Minibinder variants against a DUF3876 domain-containing protein from Bacteroidales

Target sequence: MENEIQSYQSFPTAWLGAWESVNGNPDVYIFQEYDSNYYLLAYSYDKESERGDFSCYNVNSDEDGWYIRIGMKYCRLISESSPYGLHITSWGSYMKY

Starting binder sequence: SREERRRRAEEFLSRLPPYEAAVLELLFHKIARLLGVDVYELYEEHWFSGEDPRVFLRRVVEEIRDRSPGVREAYREARAVEESLR

Co-folded model of the target and the binder:
């Protein structure tokens, strides 16, 4: 059947793993499920309810790159040079754990 | 060595479903950062030392309570995931 035609637009392996937000937004873990899809797991702690919560997003791609959808918003995953490494639109910069 | 501890942790985590492994890895990395310790030493103490995880968690939470209000909850979540698998 039809393969994706992205050709050489492969997922940046440097994104895999645990990332700490520098902006007080959810810390994230980016992983691949078996040999298929990529996911971004976000963990946030709500001080009012004193509960932690996990959200898991599919990491999708289009002609402009990789993104996750949070509600109706498209949040782009973007590589950053030192000292961080990853930027997520609306959530800001991240440092690798 | 650290490489051997890392390899053992990754081997154990590889036997879990990917989502559950991701949850445990994120929480342990976060706790290790807050405690200022190597995450693979935490895995060793948690899974390989035989210490009761609740005793370990209580000790850690008491030590760093003022630094991160979320550490106790993060550890409870990690333990709950671990118990649901075994």
């Amino acid at each position: 059947m039809e393969n994706e035609i992205q050709s050489y637009q492969s997922f940046p392996t440097a994104w895999l793993g645990a990332w700490e937000s520098v902006n007080g937004n959810p810390d994230v873990y980016i992983f691949q499920e078996y040999d298929s899809n990529y996911y971004l797991l976000a963990y946030s702690y709500d001080k009012e309810s004193e509960r932690g919560d996990f959200s898991c997003y599919n990491v999708n791609s289009d002609e402009d790159g990789w993104y996750i959808r949070i509600g109706m918003k498209y949040c782009r995953l973007i590589s950053e040079s030192s000292p961080y490494g990853l930027h997520i639109t609306s959530w800001g910069s991240y440092m690798k754990y | 060595s650290r490489e051997e501890r890392r390899r053992r942790a990754e081997e154990f985590l590889s036997r879990l479903p990917p989502y559950e492994a991701a949850v445990l890895e994120l929480l342990f990395h976060k706790i290790a950062r807050l405690l200022g310790v190597d995450v693979y030493e935490l895995y060793e103490e948690h899974w390989f030392s035989g210490e009761d995880p609740r005793v370990f968690l209580r000790r850690v939470v008491e030590e760093i309570r003022d630094r991160s209000p979320g550490v106790r909850e993060a550890y409870r979540e990690a333990r709950a995931v671990e118990e649901s698998l075994r």

All structures and binding outcomes here are computed by a model, and none has been measured.

The first variant makes the replacement R76->A in binder helix 5, which is predicted to be harmless. Neither arginine nor alanine keeps a consistent contact with the target, so there is apparently little to lose here. The starting sequence stays the best design so far.

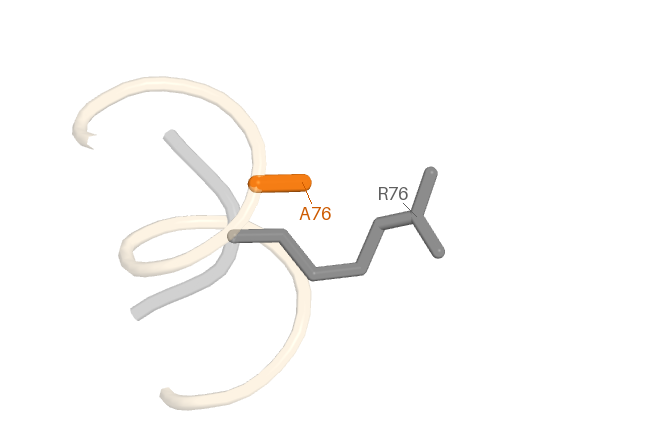
R76->A, with the old side chain in gray and the new one in orange; target residues, blue in other close-ups, are too distant to be drawn. In every panel, a dashed line is a polar contact in that particular model; the description keeps to bonds found in a majority of the models.

Combining P18->E in helix 2 with G70->Y and E77->F in helix 5 is predicted to weaken binding greatly. Binder P18 originally rests against target F31 and E33, while G70 and E77 only graze the target. The model cannot place this variant reliably, and the loss cannot be assigned to any one replacement. None is kept.

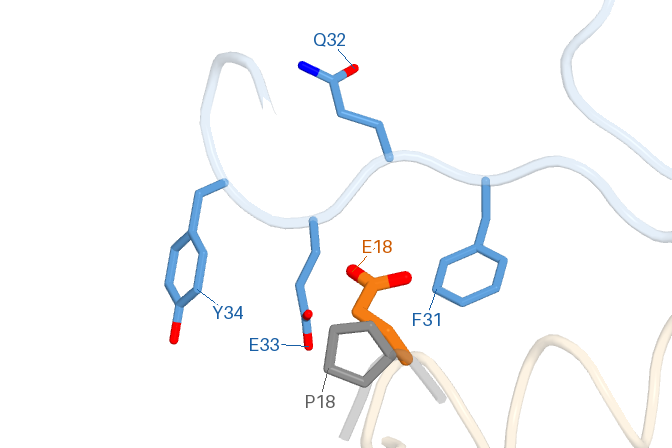
P18->E, with target F31, Q32, E33 and Y34.

With Y19->E in helix 2, the variant comes out far behind in the prediction and is dropped. The binder's tyrosine lies against target L41 and C56, and with glutamate no dependable complex emerges. A likely reason is the cost of bringing a charge up to this nonpolar patch.

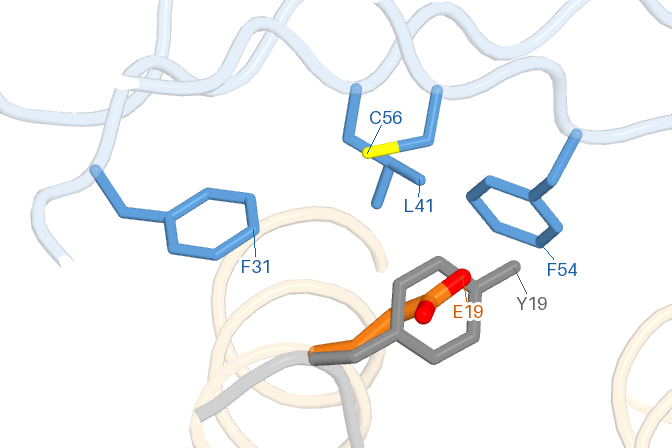
Y19->E, with target F31, L41, F54 and C56.

Together, P18->W, A22->V and V23->Y in helix 2 are expected to reduce affinity sharply. Binder P18 and A22 both meet target F31, A22 also meets target Y29, and V23 sits on target L41 and F54. Each replacement adds bulk, so crowding is plausible, but the modelled arrangement is too uncertain to show it. The set is discarded.

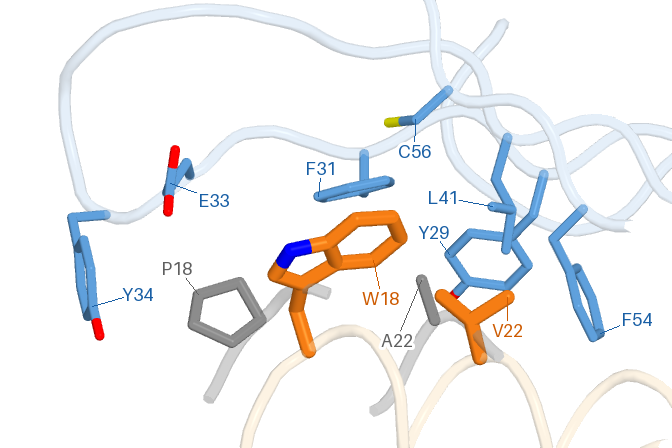
P18->W and A22->V laid onto the earlier design's pose, with target residues including Y29, F31 and E33.

A74->I in helix 5 is predicted to leave binding about the same. Isoleucine, like alanine, only brushes target Y43. Binder E77 and V81 gain contact with target Y43 and F54 respectively, while binder L26 loses target L41. The best design so far keeps its alanine.

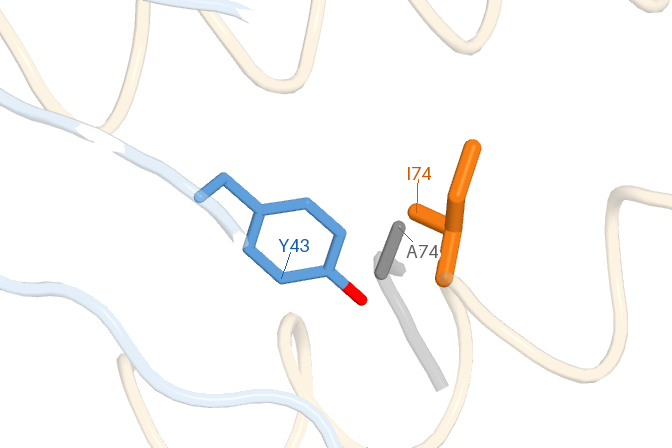
A74->I, with target Y43.

The replacement E77->V in helix 5 is predicted to be helpful. Where glutamate only skims target G52 and F54, valine settles against the F54 ring, which probably favors a nonpolar neighbor over a carboxylate. Binder P69 also reaches target E50, and binder E73 forms a salt bridge with target R51, although binder L26 leaves target L41. This variant becomes the best design so far.

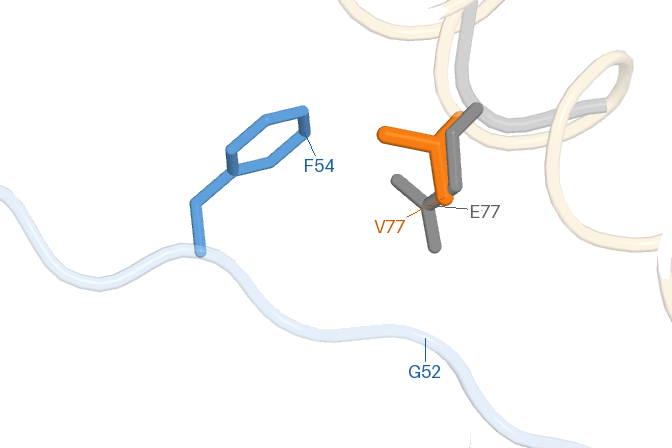
E77->V, with target G52 and F54.

Made with V77 in place, R76->A comes out behind in the prediction. Binder R76 now lies near the similarly charged target R51, and alanine removes that pairing and touches target Y45. This looks favorable locally, as does a new salt bridge from binder R72 to target E50. However, binder R33, P69 and E73 lose their packing against target E20, E50 and R51 respectively, which may outweigh the gains. The replacement is not adopted.

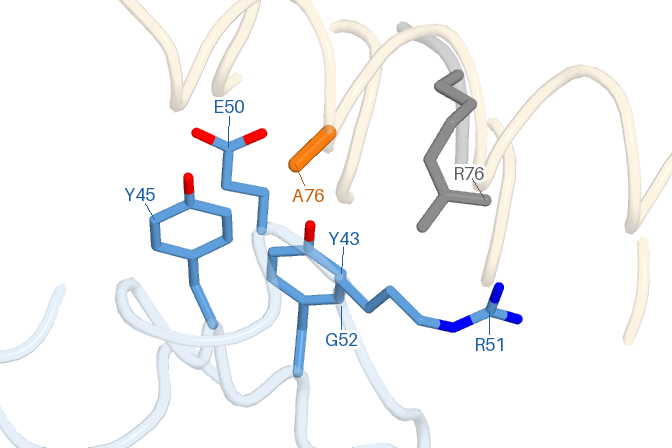
R76->A, with the old binder laid onto the new pose beside target Y43, Y45, E50, R51 and G52.

A variant with H29->F and K30->Y in helix 2 and E73->V in helix 5 is predicted to bind far more weakly. Beforehand, binder H29 contacts target A18 and Y97, while binder K30 and E73 form salt bridges with target D27 and R51. The new side chains cannot make these bridges, which may contribute, but the variant has no trustworthy structure and the effects cannot be separated. It is set aside.

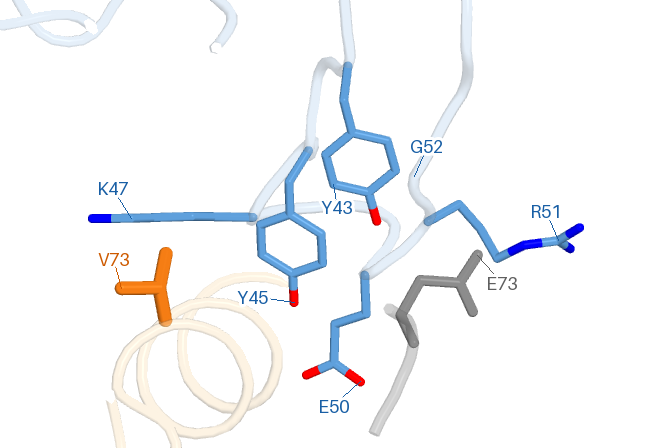
E73->V laid onto the earlier design's pose, with target residues including Y45, R51 and G52.

L27->Q in helix 2 comes out about level in the prediction. Glutamine lies against target Y43 and F54 as leucine does, although binder R33 loses its packing with target E20. Position 27 does not seem to need a hydrophobic side chain. The best design so far is unchanged.

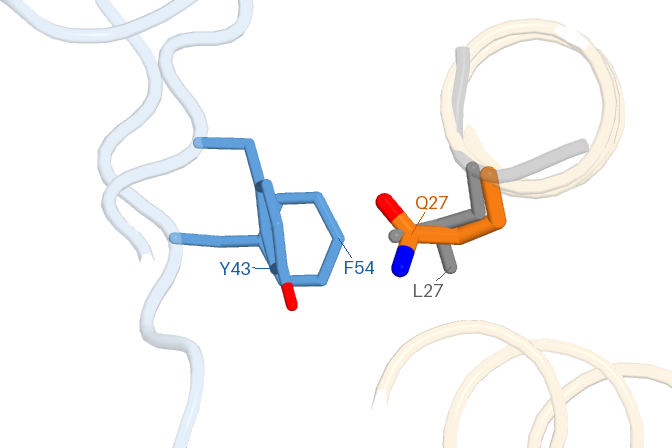
L27->Q, with target Y43 and F54.

E25->D in helix 2, joined by E73->D and R76->A in helix 5, is expected to enhance affinity. Binder D25 preserves the hydrogen bond and packing with target Y29. The shorter D73 gives up the salt bridge to target R51 and a hydrogen bond to the backbone of target G52, and only grazes target Y43 and Y45. A76 meets target Y45 and removes a positive charge from beside R51.

Binder L26, L27 and R33 also lose some packing, so the contacts do not readily explain the gain. R76->A alone is predicted to be harmful on the same background, and the credit can only go to the combination. All three replacements enter the best design so far.

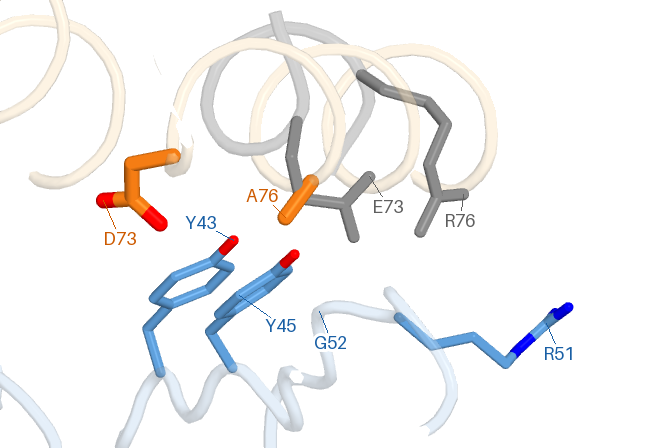
E73->D and R76->A, with the old binder laid onto the new pose beside target Y43, Y45, R51 and G52.

In helix 2, L26->P is predicted to be very harmful. The binder's leucine sits against target V28 and Y29, and with proline the model finds no convincing bound arrangement. Proline lacks the backbone hydrogen that helical hydrogen bonding needs, so it probably distorts the helix in the middle of the interface. Leucine stays.

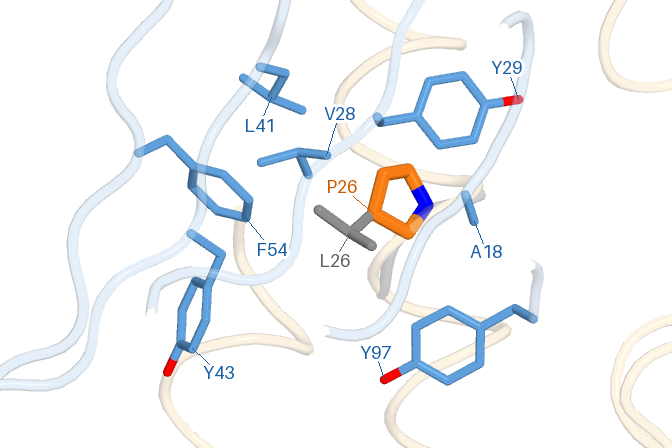
L26->P laid onto the earlier design's pose, with target residues including V28, Y29 and L41.

Y19->N is expected to have little effect on affinity. Binder Y19 at this stage covers target F31, L41 and C56, whereas asparagine reaches only F31. The aromatic ring thus appears dispensable, suggesting that the predicted penalty for glutamate, on an earlier background, owes more to charge than to lost packing. The variant is not carried forward.

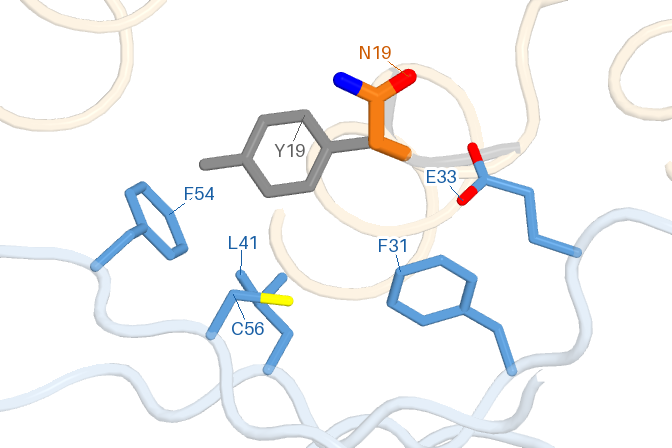
Y19->N, with target F31, E33, L41, F54 and C56.

The helix 2 replacement K30->N is predicted to weaken binding greatly. Binder K30 forms a salt bridge with target D27 and lies along target Y43 and Y97, while the short, neutral asparagine retains only Y43. Binder D25 also loses its hydrogen bond to target Y29, and binder R33 its contact with target Y97. The lost polar interactions probably matter more than the packing that binder A22 and L26 gain. Lysine is retained.

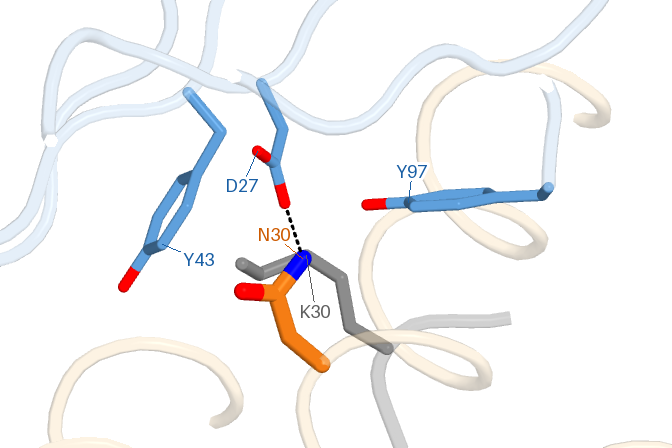
K30->N, with target D27, Y43 and Y97.

With D25->W and R33->N in helix 2 and A76->Q in helix 5, the design falls far behind in the prediction. These remove the binder's aspartate that hydrogen bonds to target Y29, the arginine that pairs with target E20 and the alanine against target Y45. Where this variant would sit is unclear, and any of the changes could contribute. None is taken forward.

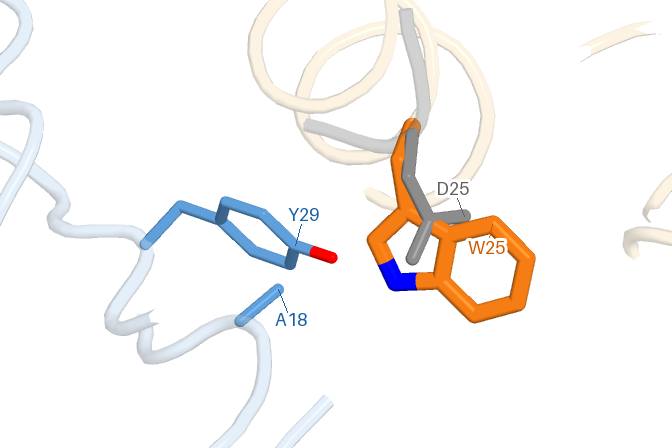
D25->W, with target A18 and Y29.

On its own, D25->L is expected to reduce affinity by a wide margin. Leucine still touches target Y29, but its side chain cannot hydrogen bond to it, and a regained contact between binder L26 and target D27 does not compensate. Both glutamate and aspartate make that bond, which suggests that it is the important feature of position 25. Aspartate stays.

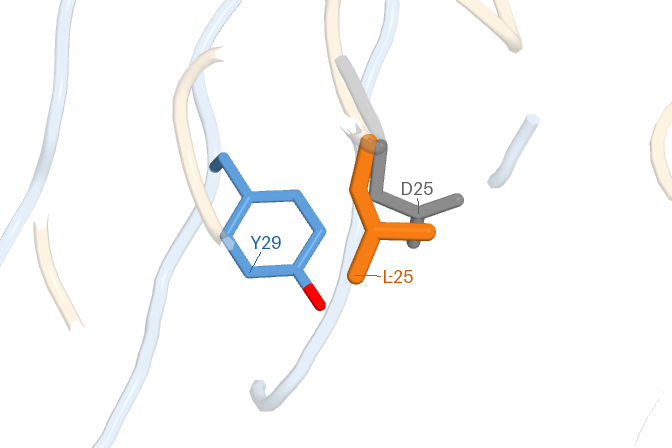
D25->L, with target Y29.

L26->F is predicted to be harmless. The larger ring keeps leucine's contacts with target V28 and Y29 and extends to target D27, L41, Y43 and F54. Binder K30 gains a hydrogen bond to target Y97, while binder V23 loses target L41. The contacts do not explain why this wider reach brings no predicted benefit, and the best design so far keeps leucine.

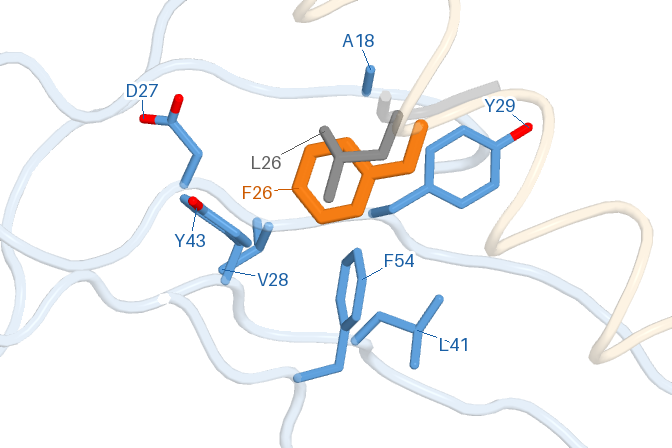
L26->F, with target A18, D27, V28, Y29, L41, Y43 and F54.

The helix 2 combination Y19->I, A22->V and L26->I is predicted to be strongly harmful. The original binder residues cover target V28, Y29, F31, L41 and C56, and the variant cannot be positioned with any certainty. All the new side chains branch near the backbone, which may suit the helix or its fit poorly. A22->V appears in both this and an earlier unfavorable combination but is never isolated, so its role is unresolved. The set is dropped.

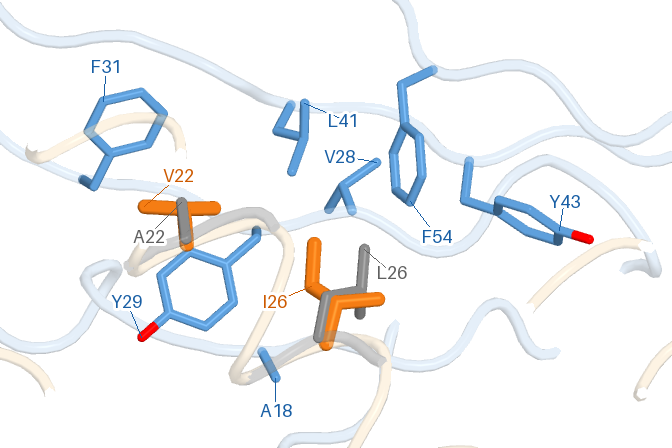
L26->I and A22->V laid onto the earlier design's pose, with target residues including V28, Y29, F31 and L41.

L27->A is predicted to strengthen binding. Binder L27 touches target F54, whereas alanine has no lasting contact with the target. Binder V81 now meets F54, and binder L26 regains target D27. A small residue may let its neighbors settle closer, which would also fit the neutral result for the roughly leucine-sized glutamine. The replacement is kept.

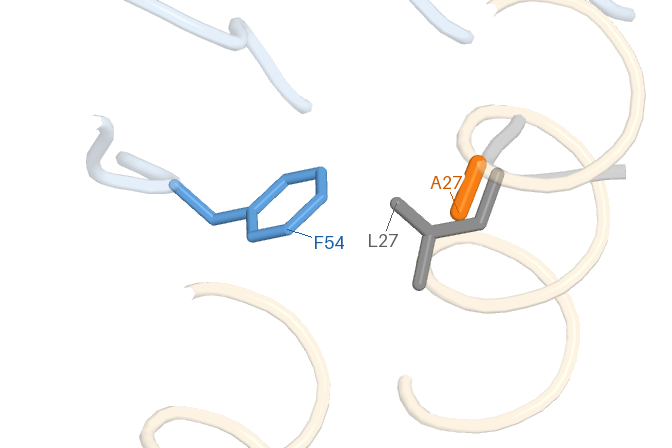
L27->A, with target F54.

The best design overall carries E25->D, L27->A, E73->D, R76->A and E77->V. It comes out far ahead of the start in the prediction, and its interface is modelled with confidence.

Final binder sequence: SREERRRRAEEFLSRLPPYEAAVLDLAFHKIARLLGVDVYELYEEHWFSGEDPRVFLRRVVEEIRDRSPGVRDAYAVARAVEESLR

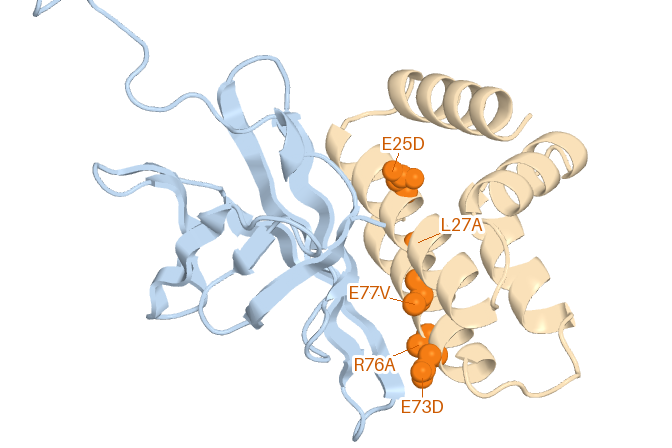
The whole final complex, with the target in pale blue, the binder in pale orange and the side chains that differ from the start as orange spheres.

The predictions favor a binder that lays helix 2 across the target's strands and secures it with specific polar contacts. The clearest preferences are for an acidic residue at binder position 25, hydrogen bonding to target Y29, and lysine at 30, pairing with target D27. Binder R33 pairs with target E20 and binder H29 lies against target A18 and Y97, though neither is varied alone.

Compact binder residues P18, A22 and V23 cover the target patch of Y29, F31, L41 and F54, and the evidence against enlarging them comes only from combinations. Binder position 19 accepts tyrosine or asparagine, 26 accepts leucine or phenylalanine, and 27 fares best with alanine.

On helix 5, the predictions favor valine over glutamate at 77. In the final model, binder V77 rests on target Y43 and makes a backbone hydrogen bond to it, while binder A80 and V81 cover target F54. Binder D73 and A76 are favored only as part of the set with D25.

The changes to avoid, as modelled, are a negative charge at binder position 19, proline at 26, loss of the polar interactions at 25 or 30, and several bulky or branched replacements at once on the contact face of helix 2.